User: The target is a Pseudomonas DNA-binding protein with an HTH domain.

Target sequence: MRALQPKPTPSLPPVVQPSGDGAPHIRLTRKELEVMRWAMLGKSSWEIARILDCTESAVNYHFANIRVKFNVSSRWVALRQAAQMGLVKP

Starting nanobody: DVQLVESGGGLVQAGGSLRVSCAASGRTLSKYPVGWFRQAPGKEREFVAAISWSVGKKYYADSVKGRFTISRDSAKNTVYLQMNSLKPEDTAVYYCAAYRIEDDEETNEIIIKNYWGQGTQVTVSS

All structures and binding effects discussed here are computed, not measured.

Numbering each chain sequentially, what do the binder substitutions I101F and N114S in CDR3 do?

Advisor: The starting design has no reliable pose, so the old contacts are unknown. The mutant is a better predicted binder and becomes the running best. F101 rests against target M85, G86 and L87, while S114 forms a backbone hydrogen bond with target P24. The aromatic ring plausibly suits that nonpolar patch, but neither substitution can be credited alone.

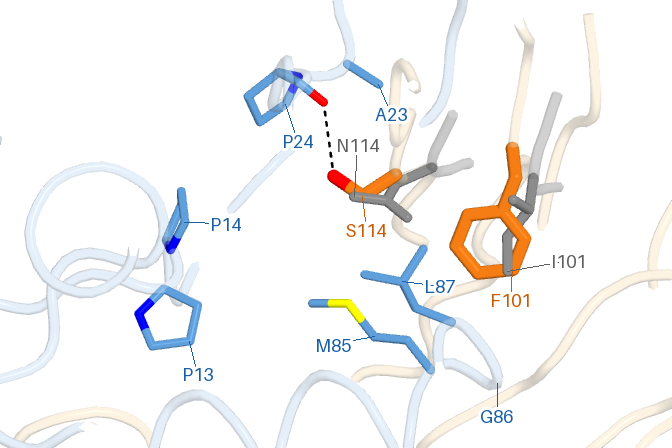
I101F and N114S near target P24, M85, G86 and L87, with old side chains gray, new ones orange and target residues blue. The close-ups each come from a single predicted structure, whose polar contacts are dashed; a bond that most other predictions lack is treated as absent in the text.

User: What about Y115P in CDR3?

Advisor: Y115 lies against target A23. With proline there, predicted binding is much weaker, and no dependable pose emerges. Proline removes the aromatic ring and constrains the backbone, which may disturb the pairing of neighboring S114 with the target.

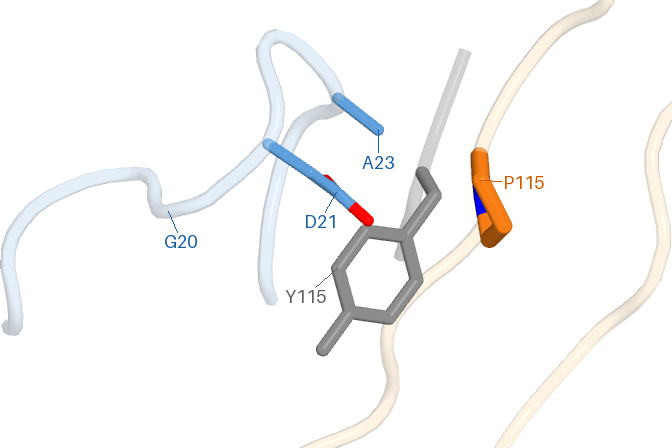
Y115P beside target G20, D21 and A23.

User: And Y99L with F101T, both in CDR3?

Advisor: Y99 touches target M85, and F101 covers target M85 through L87. This mutant is a poorer predicted binder, with an uncertain pose. Replacing both rings with smaller side chains probably leaves that patch less well covered.

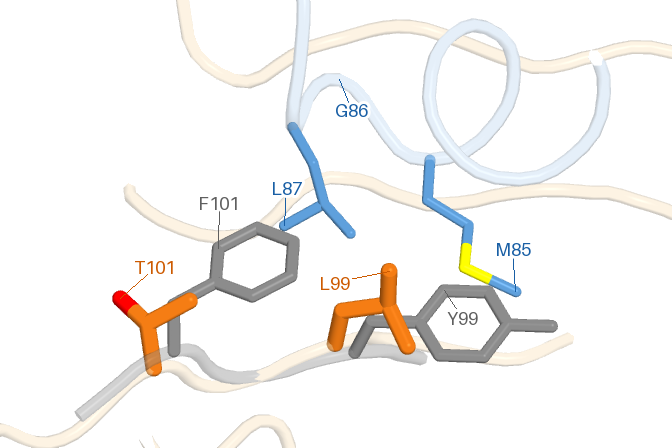
Y99L and F101T with target M85, G86 and L87.

User: How does I111W in CDR3 fare?

Advisor: I111 sits against target H25 and R27. Tryptophan is strongly disfavored by the calculation, and the binder cannot be placed reliably. Its large ring may not fit where the compact, branched isoleucine does.

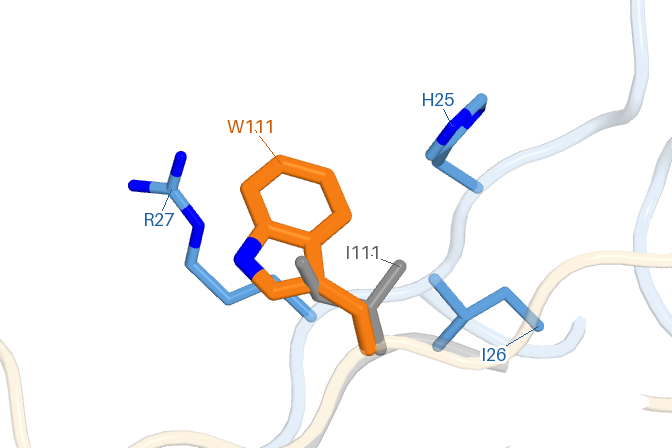
I111W alongside target H25, I26 and R27.

User: What happens with Y99N and I110S in CDR3?

Advisor: Y99 contacts target M85, and I110 pairs its backbone with that of target L28. The mutant is predicted to bind far more weakly. Its pose is unresolved, but small polar side chains are likely a poor match for these hydrophobic neighbors.

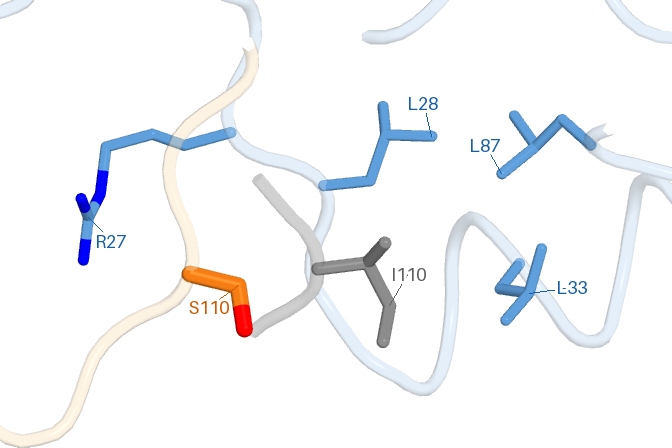
I110S, laid onto the earlier design's pose, near target R27, L28, L33 and L87.

User: What does Y59V do in CDR2?

Advisor: Y59 leans on target Q84. The substitution is predicted to be harmless but brings no gain, so the running best stands. The binder shifts, and valine makes no lasting target contact, suggesting that the tyrosine's contact is dispensable.

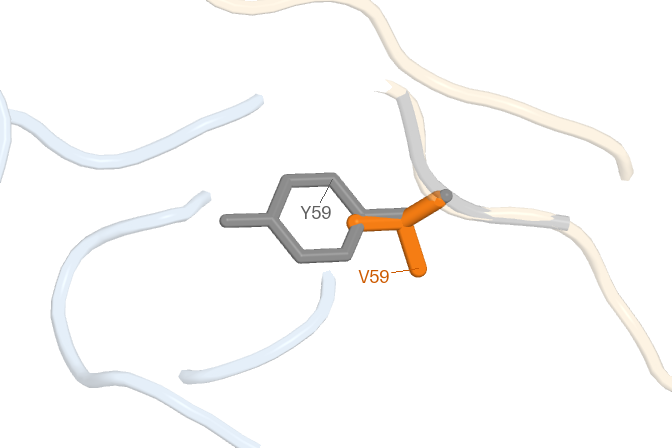
Y59V, with the old binder laid onto the new pose and no target residue near enough to draw.

User: How about Y99T with K113I in CDR3?

Advisor: Y99 meets target M85, and K113 meets target H25. Predicted binding is weaker. In a shifted pose, I113 still reaches H25, but T99 only grazes M85. Reduced packing on the methionine is a plausible cause, though losing the lysine could also matter.

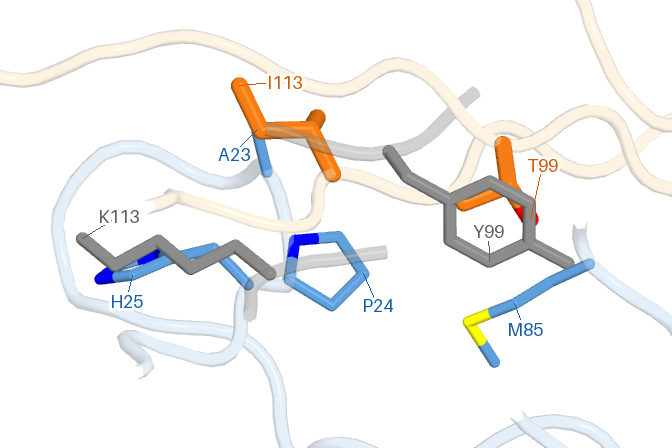
Y99T and K113I with target A23, P24, H25 and M85.

User: And Y59F together with Y99R?

Advisor: These tyrosines touch target Q84 and M85, respectively. Predicted binding is essentially unchanged, and neither substitution is kept. The pose moves, with F59 against target A83, Q84 and P90, and R99 against M85. Arginine's long hydrocarbon stem may stand in for the ring.

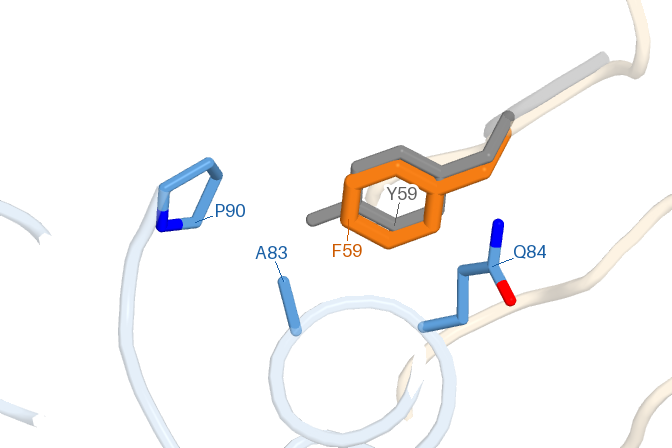
Y59F near target A83, Q84 and P90.

User: What about Y59N and Y99W at the same positions?

Advisor: Again, the old contacts are with target Q84 and M85. This mutant is predicted to bind more tightly, and both substitutions join the running best. N59 only brushes Q84, while W99 packs against M85 and hydrogen bonds to its backbone. As the pose shifts, binder F37 gains contact with M85 and binder W116 with target P14, while binder P33 leaves M85 and binder I112 leaves target L87. Tryptophan's broad ring and NH donor could explain the gain, although its effect is not isolated.

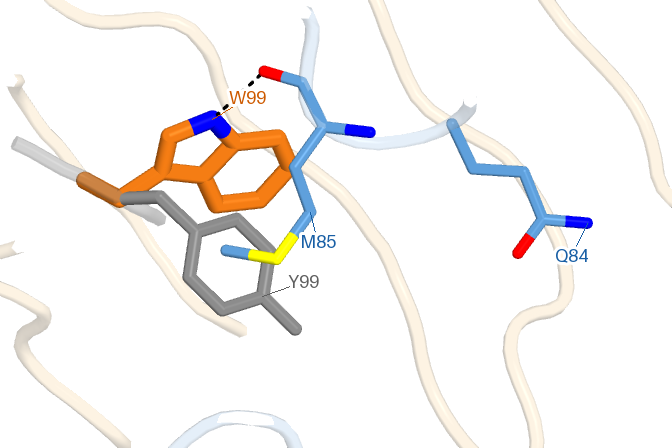
Y99W beside target Q84 and M85.

User: What does N108D in CDR3 do?

Advisor: N108 rests on target R30. Predicted binding stays about level, so the running best keeps asparagine. Aspartate retains the contact and adds a salt bridge to R30, whose benefit may be offset by the cost of shedding water from the charges.

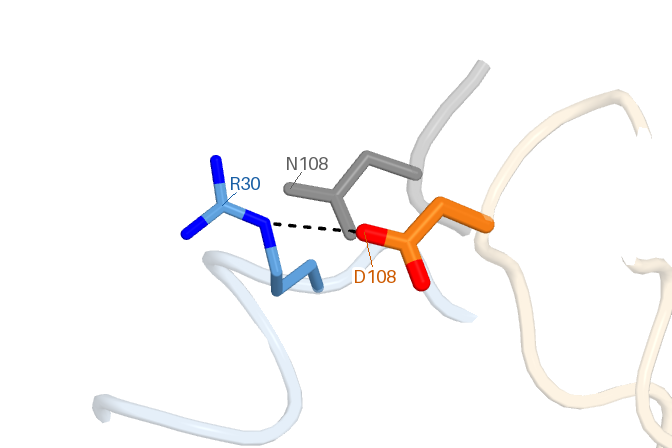
N108D next to target R30.

User: And I112V, further along CDR3?

Advisor: I112 engages target I26 through both packing and a backbone hydrogen bond. The mutant is a poorer predicted binder. Yet valine keeps those interactions and touches target L87, binder F37 reaches target V15, and binder T107 hydrogen bonds to target R27. The contacts do not explain the decline.

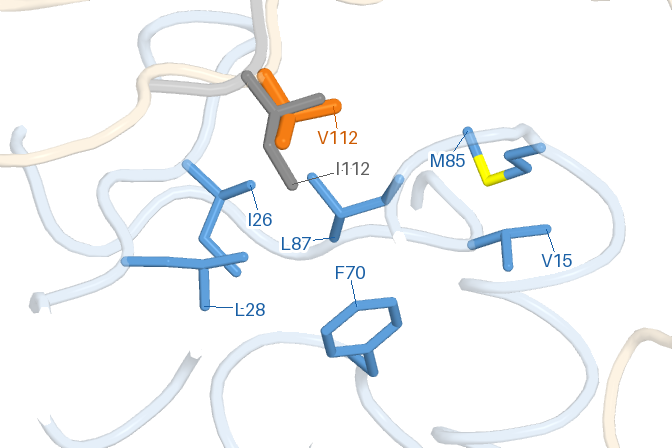
I112V among target V15, I26, L28, F70, M85 and L87.

User: What if I112L is combined with the reversion N59Y?

Advisor: I112 pairs with and lies against target I26, while N59 skims target Q84. The combination is predicted to be very harmful and yields no trustworthy pose. Since earlier designs accommodate Y59, leucine's different branching is the likelier problem, though it is not tested alone.

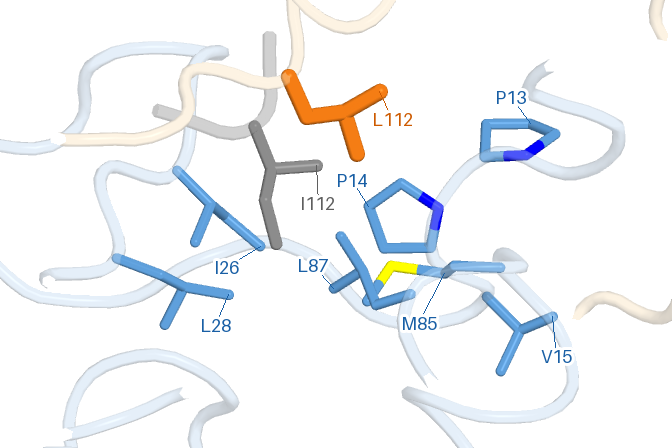
I112L with target V15, I26, L28, M85 and L87 nearby.

User: How do T107I and I110Y in CDR3 fare?

Advisor: T107 lightly touches target R27, and I110 has backbone pairing and packing with target L28. Predicted binding is far weaker, with no clear placement of the binder. Tyrosine may be too bulky here, although losing the threonine's hydroxyl could contribute.

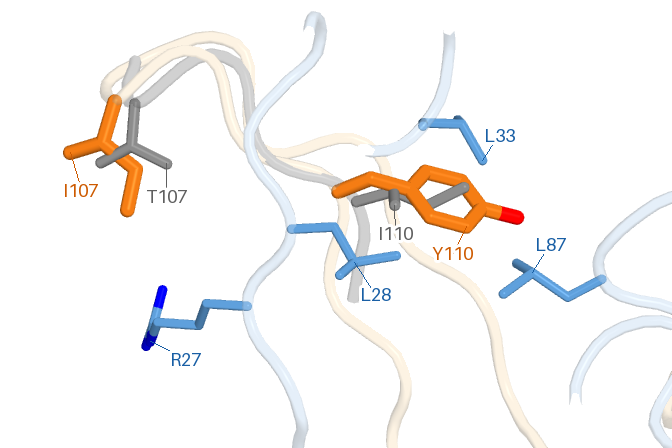
T107I and I110Y near target R27, L28, L33 and L87.

User: What about S52I in CDR2?

Advisor: S52 has no consistent target contact. Isoleucine is favored by the calculation and enters the running best. It settles against target M85, while binder F101 loses that contact and binder R45 leaves target P13 and P14. Added hydrophobic surface beside the methionine may outweigh those losses.

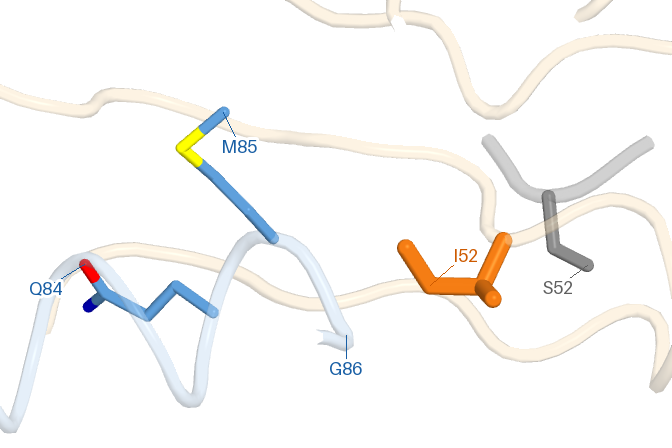
S52I beside target Q84, M85 and G86.

User: And D104E with I111N, both in CDR3?

Advisor: D104 forms a salt bridge with target R27, and I111 lies across target H25 and R27. The mutant is a much poorer predicted binder. E104 makes no stable contact, and N111 touches and hydrogen bonds to R27 but gives up H25. Binder E44 also loses its hydrogen bond to target S73. The new polar contact apparently cannot replace the salt bridge and nonpolar packing together.

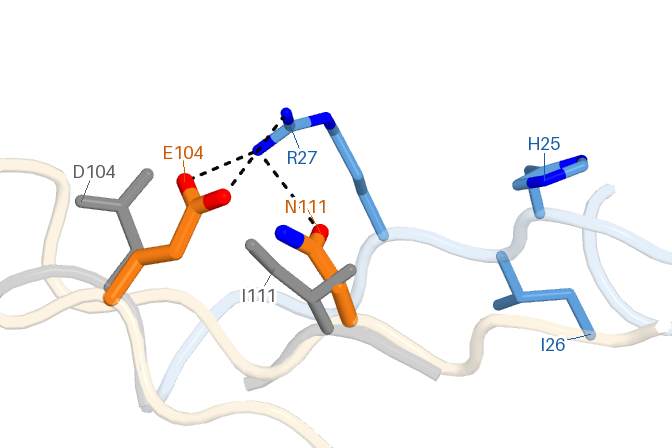
D104E and I111N with target H25, I26 and R27.

User: What happens with A50R in CDR2 plus I110M?

Advisor: A50 just reaches target Q84, while I110 pairs with target L28 and contacts target L33. The mutant is predicted to bind more weakly. M110 preserves those interactions, and R50 only skims target Q84, M85 and G86. The pose shifts, separating binder F37 and I52 from M85 and breaking a hydrogen bond from binder N59 to Q84's backbone. The bulky arginine may push this face away, though methionine could share the blame.

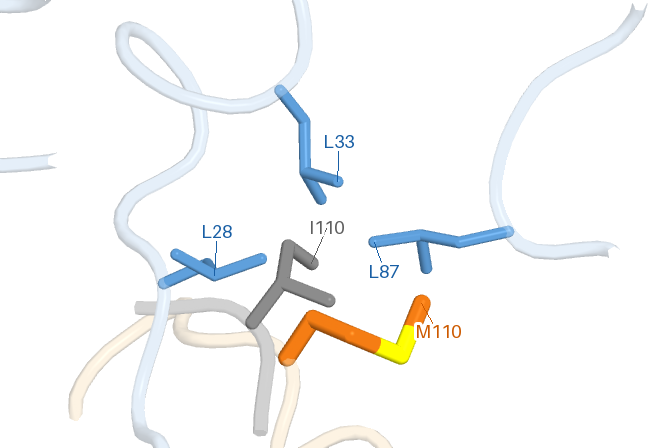
I110M near target L28, L33 and L87.

User: What does Y115D do?

Advisor: Y115 still lies against target A23. The substitution is heavily disfavored by the calculation. Aspartate finds no steady partner, and the binder repositions: its P33 and F101 replace F37 and I52 on target M85, I52 moves to target G86, and its E44 loses the hydrogen bond to target S73. Together with Y115P, this suggests that the tyrosine helps hold the binder in place.

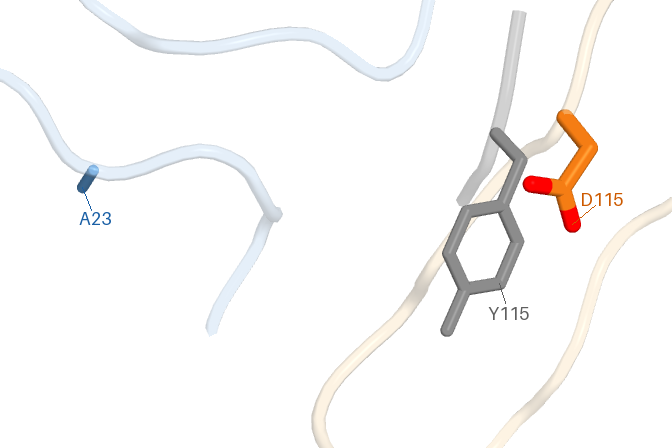
Y115D beside target A23.

User: How about P33R in CDR1?

Advisor: P33 makes only glancing contact with target M85. The substitution is predicted to be helpful and joins the running best. R33 merely brushes target M85 and G86, and binder I52 loses its packing on M85, so the contacts offer no clear explanation.

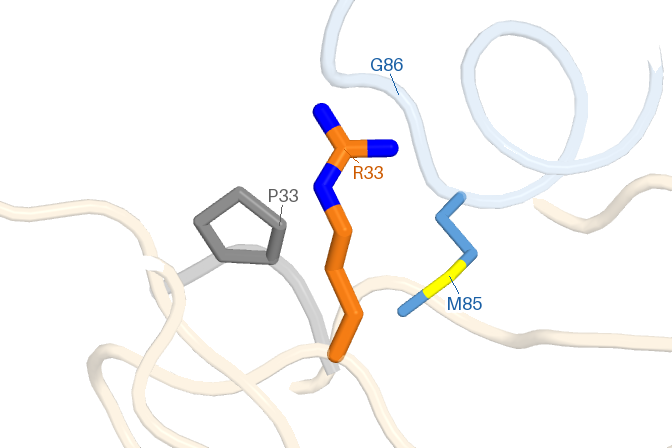
P33R near target M85 and G86.

User: Which design is best overall?

Advisor: It carries P33R, S52I, Y59N, Y99W, I101F and N114S. It is a far better predicted binder than the starting nanobody, with a confidently modelled interface.

Final sequence: DVQLVESGGGLVQAGGSLRVSCAASGRTLSKYRVGWFRQAPGKEREFVAAIIWSVGKKNYADSVKGRFTISRDSAKNTVYLQMNSLKPEDTAVYYCAAWRFEDDEETNEIIIKSYWGQGTQVTVSS

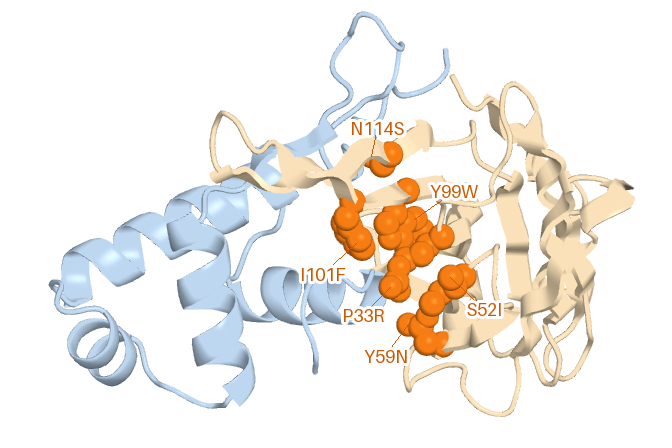
The whole final complex, with the target pale blue, the binder pale orange and side chains that differ from the start as orange spheres.

User: What does this target want from a binder?

Advisor: The predictions favor a CDR3 that runs along the target's strand, with binder I110, I112 and S114 bonding backbone to backbone with target L28, I26 and P24. They prefer isoleucine at binder positions 110 to 112: I110 and I112 meet hydrophobic target residues, including L33 and F70, while I111 covers target H25 and R27. Binder D104 and E109 supply negative charge for R27, and binder Y115 places a ring on target A23.

Around target M85, the calculation favors large, mostly aromatic side chains: binder W99 and F37 on the methionine, and F101 on target G86 and L87. In the binder's framework, F47 contacts target Q84 and E44 hydrogen bonds to target S73. Binder I52 and R33 are also favored, though the final contacts do not show why, while positions 59 and 108 tolerate the alternatives tried.

The predictions argue against replacing binder Y115 with proline or aspartate, or reshaping the isoleucine stretch, even by a change as modest as I112V. Smaller side chains at binder positions 99 and 101 and a longer acid at 104 also look unfavorable, although that evidence comes only from paired substitutions.